# Substitutions in a minibinder against a plasmid pRiA4b ORF-3 family protein

The starting design is a 63-residue minibinder whose three helices lie across a sheet of the target, a plasmid pRiA4b ORF-3 family protein from Actinomycetospora. Nothing was measured: all structures and effects described here are computed predictions.

Target sequence: MRKKARRTTRTTRIHLVGLALNGVEPPVTRSLELAADTDLEDLHLVLQAAMGWSNSHLHEFEVGGVTYGEPEGDEMEDEAGVRLSSLVEVGGTLTYTYDYGDLWGHTLTVLALSEPEPGVTYPRLVSAAGACPPEDCGGPMGYADLLAALRDPDDASHDEVVDWLGADFDPADPQREQLEQALAAQAWTPLGS

Starting binder: QDDADEHEELIEIALEAFMRRLNKAQGASSSDPNEESAEQAALFFENMSIEQLIYVLALLQEQ

Backbone model:
């Protein structure tokens, strides 16, 4: 896959995408603009950065009954070189699962298309709500238990959770500046800007 | 200033614009794929600022 080692330099349309973490309260959402011709291998890195994950576990995409990822035999298609624009249009969705132990499911929705703006760096974060859950906290149910313990000083686990997350952990705060810093590692600028 | 009313109105306008694009592209559907997409879009629009919604609405209306 020779094109994978070179970020695209051609003009592309831009997808506005929404990304929702499934099964978590308060809601954890992101919206971002990214090149429509982003392949799934690069999309994985963008989603990790946009969410606040640390890319320390396996992942997969699923769309149209087909699973994409890093190939492991015949059951999974290779994500490298498969473009987002070849799989989904406006209104289209795909599923992104991170960490087969914790099973963090995400739904990505293409909300709109636009033309790239010269001089603008992509991907670009448009909105963010909700903190990314901590890695290895036991998935959506484990996170719910962790938040309940954090909010109840009489919970037997309260002190341990405070030591882990900090007493001022706010599940509604996405820490947007940190997300933008992580996304900057994935940045590119349209050709001719 | 009653920004909450303006925010809610922009969400509804953006959802209507989004649904108009989906219906134009897909037509009638017995599987209701537009309903799932609309629910997801609402989630995202509800979490955008007024400025972000105005930007997104302009994108949705260009086509």
């Amino acid at each position: 896959m020779r094109k994978k080692a070179r970020r695209t330099t051609r003009t592309t349309r831009i997808h506005l995408v929404g990304l929702a973490l499934n099964g978590v309260e308060p809601p954890v959402t992101r919206s971002l603009e990214l090149a429509a011709d982003t392949d799934l291998e690069d999309l994985h890195l963008v989603l990790q950065a946009a969410m606040g994950w640390s890319n320390s576990h396996l992942h997969e995409f699923e769309v149209g009954g087909v699973t994409y990822g890093e190939p492991e035999g015949d059951e999974m298609e290779d994500e490298a070189g498969v473009r987002l624009s070849s799989l989904v249009e406006v209104g289209g969705t795909l599923t992104y699962t991170y960490d087969y132990g914790d099973l963090w499911g995400h739904t990505l929705t293409v909300l709109a298309l636009s033309e790239p703006e010269p001089g603008v760096t992509y991907p670009r974060l448009v909105s963010a709500a909700g903190a990314c859950p901590p890695e290895d906290c036991g998935g959506p149910m484990g996170y719910a238990d962790l938040l309940a313990a954090l909010r109840d000083p009489d919970d037997a686990s309260h002190d341990e959770v405070v030591d882990w997350l900090g007493a001022d952990f706010d599940p509604a705060d996405p820490q947007r500046e940190q997300l933008e810093q992580a996304l900057a590692a994935q940045a590119w600028t349209p050709l001719g800007s | 200033q009653d920004d909450a009313d303006e925010h809610e109105e922009l969400i509804e306008i953006a959802l209507e614009a989004f649904m108009r694009r989906l219906n134009k592209a897909q037509g009638a559907s017995s599987s209701d794929p537009n309903e799932e997409s609309a629910e997801q879009a609402a989630l995202f629009f509800e979490n955008m600022s007024i400025e972000q919604l105005i930007y997104v609405l302009a994108l949705l209306q260009e086509q």

Binder Phe44, in helix 2, rests on target Gly18, Leu19, Ala20, Thr29 and Leu111. Binder Phe18, Leu22 and Ser37 gather around target Gly91, with the serine hydrogen-bonded to its backbone. In helix 3, binder Gln52 hydrogen-bonds to the backbone of target Val126, and binder Tyr55 to target Glu33 and Arg124. Each mutant is built on and compared with the baseline, the best design so far.

## M48F

Binder Met48, in the loop after helix 2, only grazes target Ser31 and Ser127. For M48F, the predicted outcome is a gain of affinity, and the mutant becomes the baseline.

Phe48 lies against target Ser31, Val126 and Ser127; its broad, rigid ring probably covers this surface better than methionine does. Among other shifts, binder Arg21 and Phe45 reach target Val90 and Leu111, respectively, while binder Leu43 loses its steady contact with target Thr29.

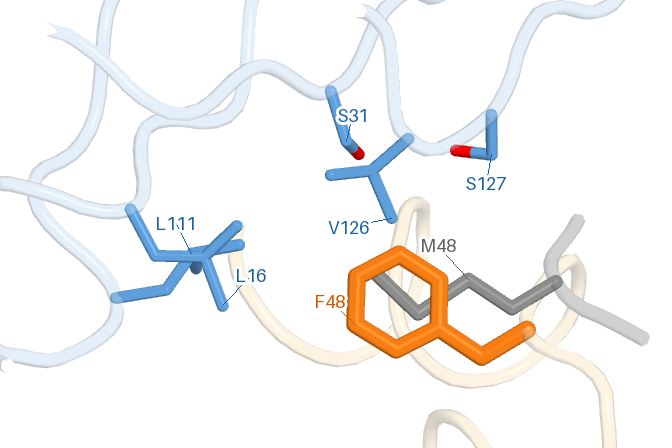
M48F beside target Ser31, Val126 and Ser127, with the old side chain gray, the new one orange and target residues blue. Dashes in these pictures mark polar contacts in a single prediction; a bond that most other predictions lack is treated as absent in the text.

## L22M

Binder Leu22, in helix 1, touches target Val90 and Gly91. The prediction is that L22M enhances binding, so it joins the baseline.

Met22 retains only Gly91, while binder Gln40 and Phe44 pick up target Thr107 and Arg30, respectively. An unbranched side chain may let the helices settle more comfortably, though the local contacts do not explain the gain.

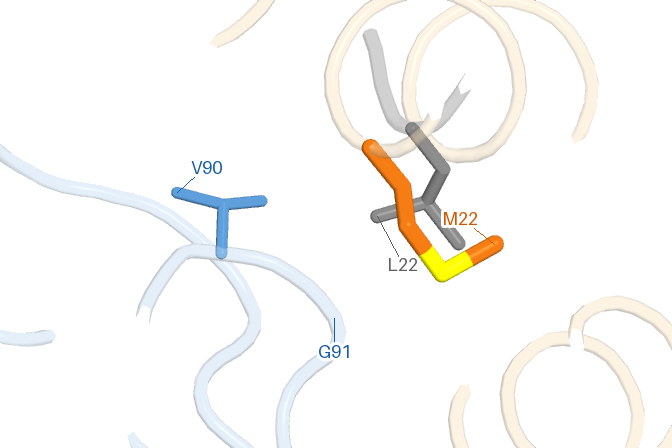
L22M beside target Val90 and Gly91.

## Y55R

Binder Tyr55, in helix 3, hydrogen-bonds to target Glu33. Carrying Y55R, the binder forms an interaction predicted to roughly match the baseline's, and tyrosine is kept.

Arg55 makes salt bridges with target Glu33 and Glu117 but also approaches the positive charge of target Arg124. Attraction and repulsion may cancel.

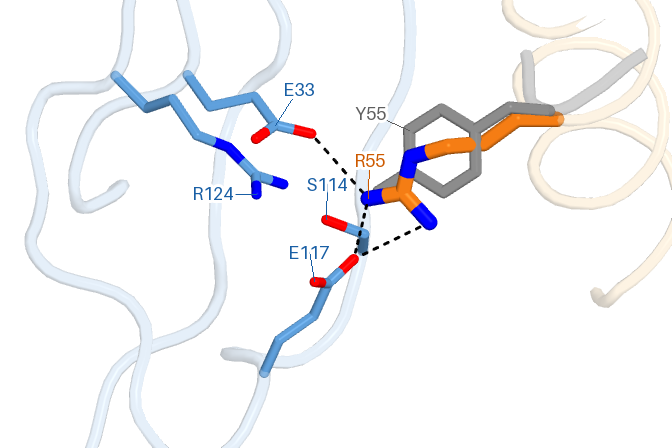
Y55R among target Glu33, Glu117 and Arg124.

## Q26L, P33Q and L43M

Binder Gln26 in helix 1 and Pro33 in helix 2 have no lasting target contact, and binder Leu43 brushes target Ala20. Together, the substitutions give a predicted gain of affinity, and all three are carried forward.

Leu26 now meets target Gly91, whose lack of a side chain leaves room for close nonpolar contact. Binder Gln33 stays clear of the target, and binder Met43 skims target Ala20 and Thr29. The leucine is a plausible contributor, but its effect is not isolated.

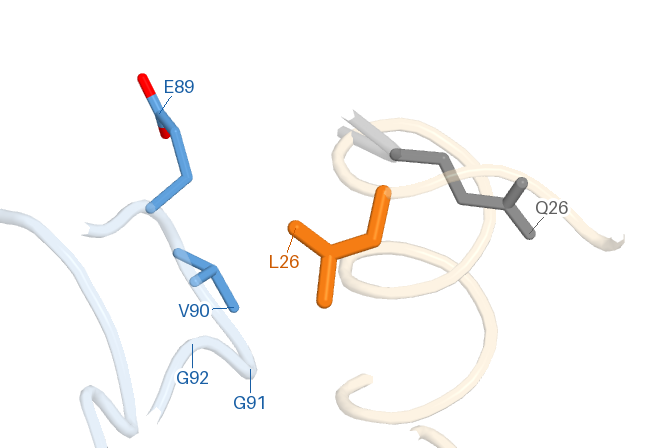
Q26L beside target Glu89, Val90, Gly91 and Gly92.

## A14T, L59I and E62S

Binder Leu59, in helix 3, rests on target Ala112 and Ser114, whereas binder Ala14 (helix 1) and Glu62 (helix 3) make no steady contact. This combination is predicted to reduce binding sharply and is set aside.

The binder adopts a different pose, with none of the new residues steadily touching the target. Threonine and isoleucine branch close to the backbone and could disturb helix packing, but no single substitution can be blamed.

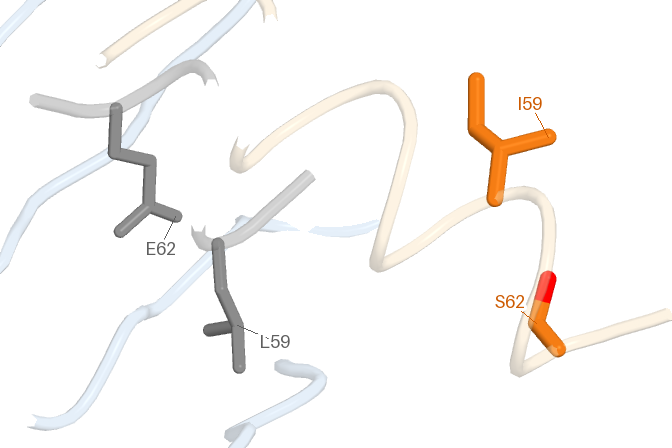
L59I and E62S, with the old binder laid onto the new pose and no target residue near enough to draw.

## I13Q, E35A and Q52D

Binder Gln52 touches target Val126 and hydrogen-bonds to its backbone; binder Ile13 (helix 1) and Glu35 (helix 2) lie outside the interface. With these substitutions, the modelled interaction is weaker than the baseline's, and none is kept.

Asp52 still touches Val126 and gains a salt bridge with target Arg176, but the backbone hydrogen bond disappears. Binder Gln40 and Phe45 also lose target Thr109 and Leu111. The salt bridge may be a poor exchange, although the other two substitutions, still without target contacts, could contribute.

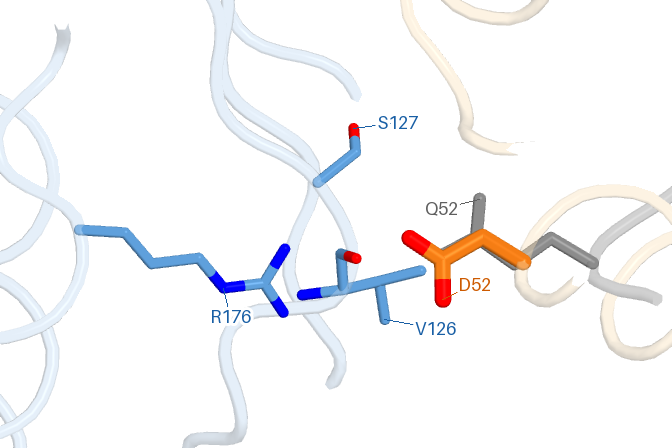
Q52D with target Val126, Ser127 and Arg176.

## E9L

Binder Glu9, in helix 1, has no steady contact with the target. For E9L, the predicted outcome is essentially unchanged affinity, and the baseline stands.

Leu9 likewise stays away from the target, so its nonpolar surface presumably has nothing there to cover.

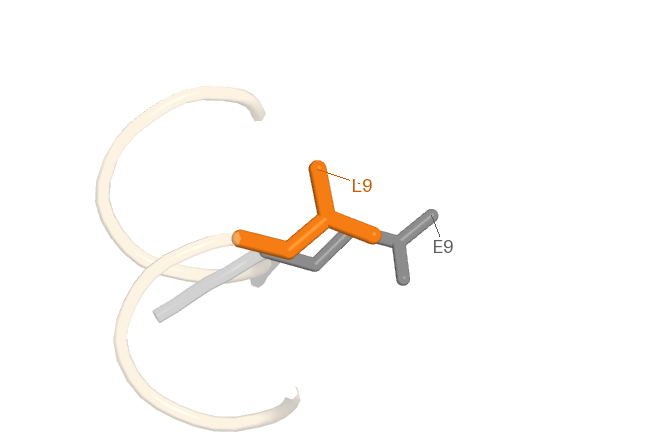
E9L, with no target residue near enough to draw.

## S37R, A41E and F44Y

In helix 2, binder Ser37 hydrogen-bonds to target Gly91, binder Ala41 grazes target Leu111, and binder Phe44 covers the patch around target Gly18. The model indicates that this set greatly reduces binding, and it is dropped.

No reliable pose emerges. Arginine may be too long for the serine's place, while glutamate and tyrosine bring polar groups to a largely nonpolar surface. Any of these could be responsible.

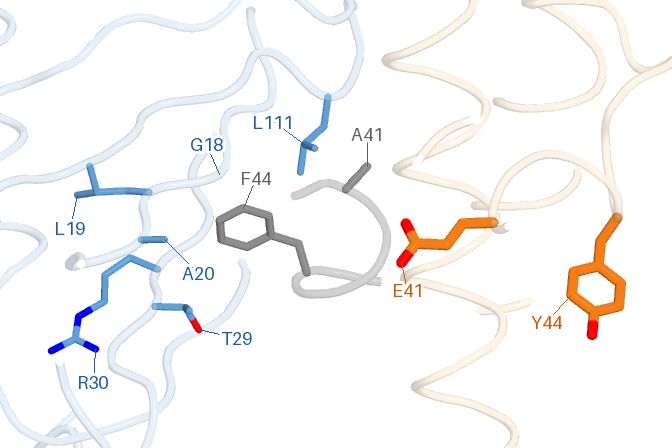
F44Y and A41E laid onto the baseline pose, near target Gly18, Ala20, Thr29 and Leu111.

## Q52V

Binder Gln52, in helix 3, holds the backbone of target Val126 through a hydrogen bond. Carrying Q52V alone, the binder is expected to interact far more weakly, so glutamine stays.

The model cannot place this mutant with confidence. Valine's side chain cannot hydrogen-bond, and aspartate also lost this bond, suggesting that both the reach and the amide of glutamine matter.

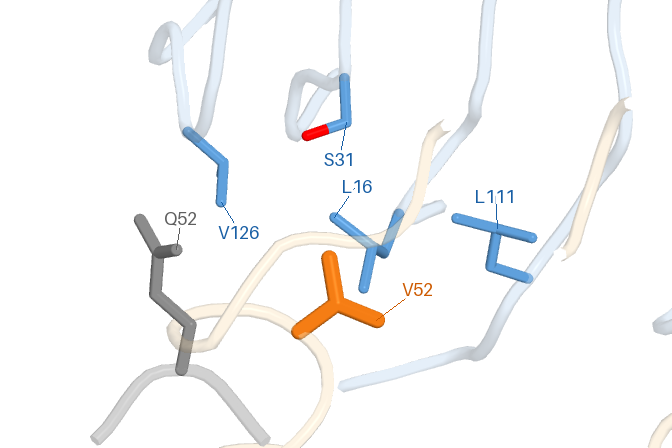
Q52V laid onto the baseline pose, near target Leu16, Ser31, Leu111 and Val126.

## A41L, M43Y and F48L

Binder Ala41 lightly touches target Leu111, binder Met43 skims target Ala20 and Thr29, and binder Phe48 lies against target Ser31. The predicted outcome is a large loss of affinity, and the baseline is retained.

The mutant has no dependable pose. Larger residues at binder positions 41 and 43 may crowd the sheet, and leucine may not replace the ring at 48; these effects cannot be separated.

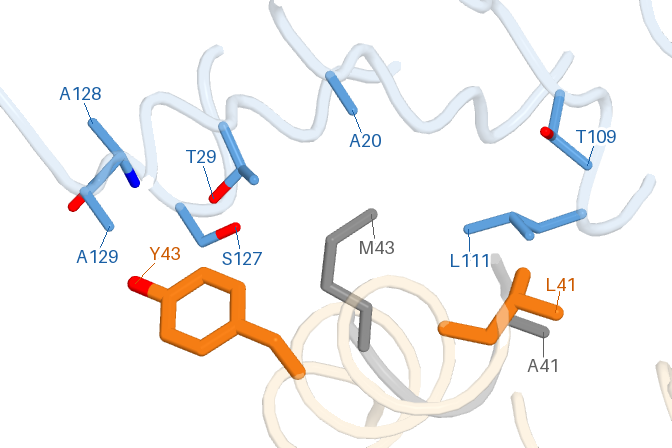
M43Y and A41L near target Ala20, Thr29, Thr109 and Leu111.

## N47W

Binder Asn47, at the end of helix 2, makes no lasting target contact in the baseline. N47W is predicted to reduce binding severely and is not adopted.

The binder's placement becomes uncertain. Since Asn47 touched target Ala129 or Thr29 in earlier designs, it lies close to the surface, where tryptophan may simply not fit.

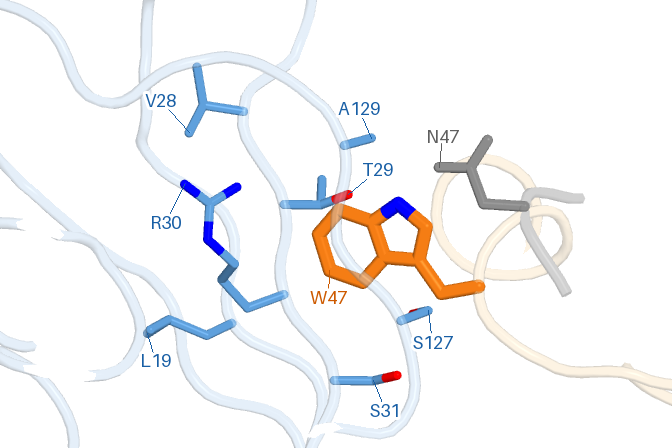
N47W laid onto the baseline pose, near target Thr29, Arg30, Ser31 and Ala129.

## R21T

Binder Arg21, in helix 1, forms a salt bridge with target Glu89 and touches target Val90. With R21T, the computed interaction is about as strong as the baseline's, and arginine remains.

Thr21 keeps the Val90 contact, and binder Ala25 now meets target Glu89. The lost salt bridge may be worth little, as is common at interface edges, or the new contact may offset it.

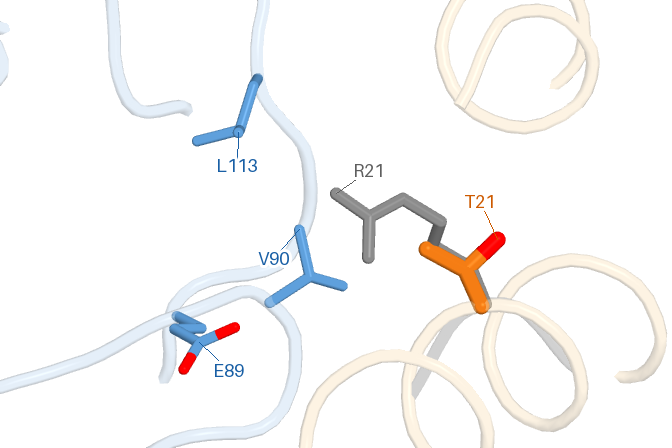
R21T beside target Glu89, Val90 and Leu113.

## L26F, S37T and Q52M

Binder Leu26 and Ser37 both touch target Gly91, and binder Ser37 and Gln52 hydrogen-bond to the backbone of target Gly91 and Val126, respectively. For this combination, the predicted outcome is a steep loss of affinity, and it is discarded.

No trustworthy pose is found. Methionine lacks glutamine's amide, consistent with the other results at binder position 52, but added bulk around target Gly91 could also be responsible.

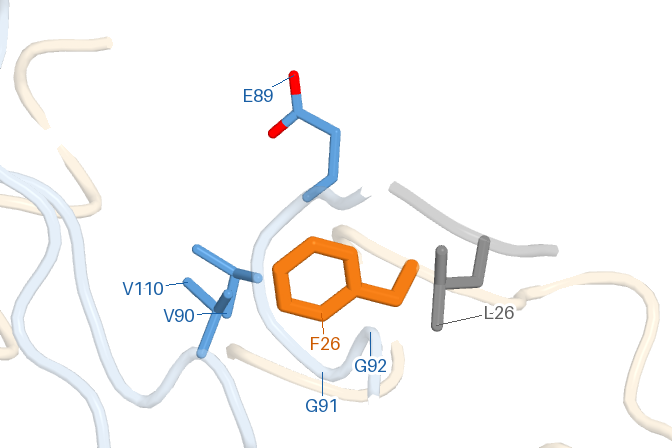
L26F laid onto the baseline pose, near target Val90, Gly91 and Gly92.

## F48N

Binder Phe48 rests on target Ser31 from the loop between helices 2 and 3. The prediction is that F48N reduces binding greatly, so the ring is kept.

The model finds no convincing pose. Although the target serine is polar, a small amide apparently cannot stand in for the ring's broad nonpolar face.

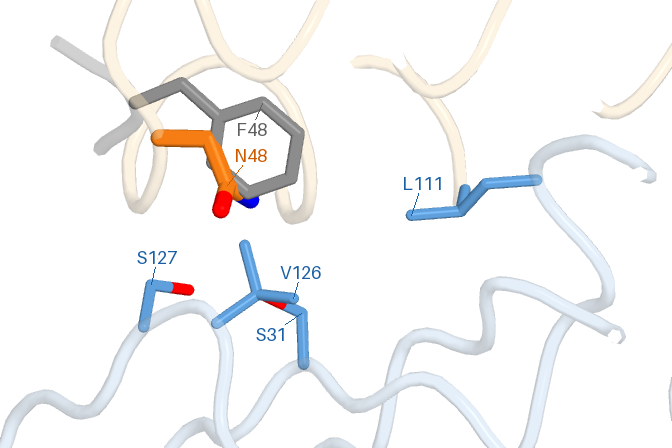
F48N laid onto the baseline pose, near target Ser31, Leu111, Val126 and Ser127.

## V56W

Binder Val56, in helix 3, touches target Leu16. Carrying V56W, the binder forms an interaction predicted to be weaker than the baseline's, and valine stays.

Trp56 spreads over target Leu16, Glu33, Ala112 and Ser114, and binder Phe48 gains target Leu16 and Val126. However, binder Tyr55 loses its hydrogen bond to target Glu33, and binder Phe45 and Leu59 leave target Leu111 and Ala112. The bulky ring seems to win its contacts at its neighbors' expense.

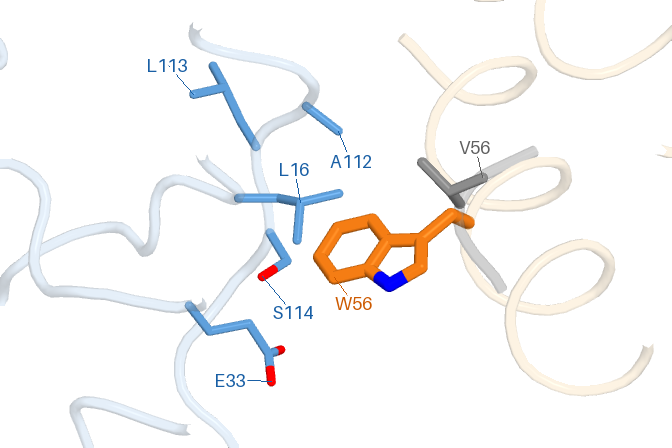
V56W with target Leu16, Glu33, Ala112 and Ser114.

## F48S

The ring of binder Phe48 covers target Ser31 in the baseline. For F48S, the predicted outcome is a large loss of affinity, and the baseline is unchanged.

Ser48 makes no steady target contact, and binder Phe45 slips off target Leu111. Taken with the methionine and asparagine results, this suggests that a large aromatic side chain both fills the site and supports nearby packing.

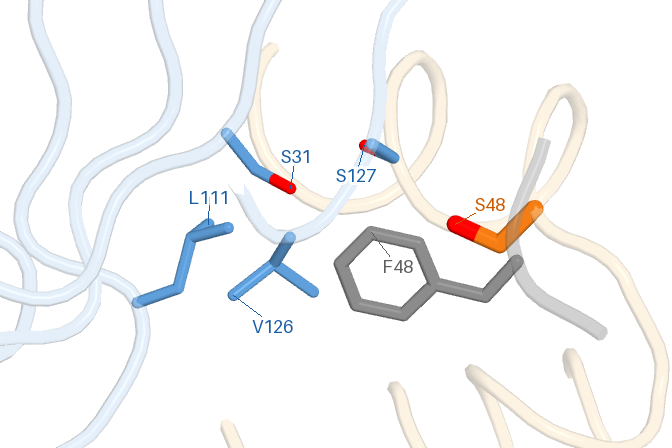
F48S near target Ser31, Leu111, Val126 and Ser127.

## The resulting design

The best design overall carries L22M, Q26L, P33Q, L43M and M48F. It is predicted to bind far better than the starting design, with a confidently modelled interface.

Final binder: QDDADEHEELIEIALEAFMRRMNKALGASSSDQNEESAEQAAMFFENFSIEQLIYVLALLQEQ

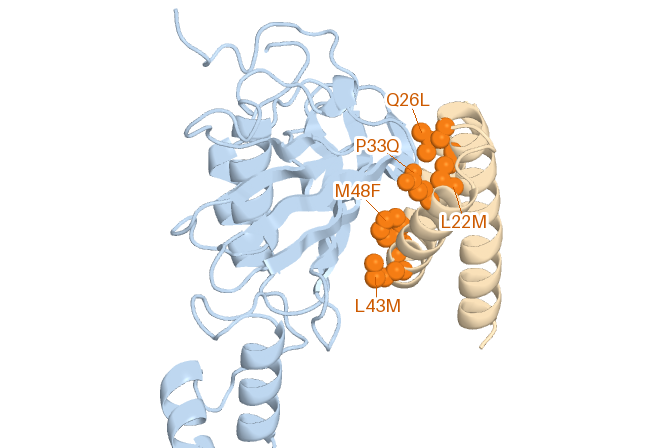
The final complex, with the target pale blue, the binder pale orange and side chains that differ from the start shown as orange spheres.

## What the target wants from a binder

The predictions favor nonpolar coverage of the target's sheet, secured by hydrogen bonds to its backbone. The clearest preferences are phenylalanine at binder position 48, over target Ser31, and glutamine at 52, bonding to target Val126. Binder Phe18, Phe44 and Phe45 cover target Leu111 and its surroundings, and binder Leu59 and Leu60 cover target Ala112, though none is tested alone. Around target Gly91, the favored arrangement has methionine at binder position 22, leucine at 26 and a hydrogen-bonding serine at 37, with only the methionine tested separately.

The predictions disfavor small polar residues at binder position 48, loss of the amide at 52, and tryptophan at 47 or 56. Enlarging binder Ser37 or Ala41 also looks risky, on the evidence of combined mutants only. Adding salt bridges at binder position 55 or removing one at 21 makes little predicted difference, so close fit appears to matter more than peripheral charge.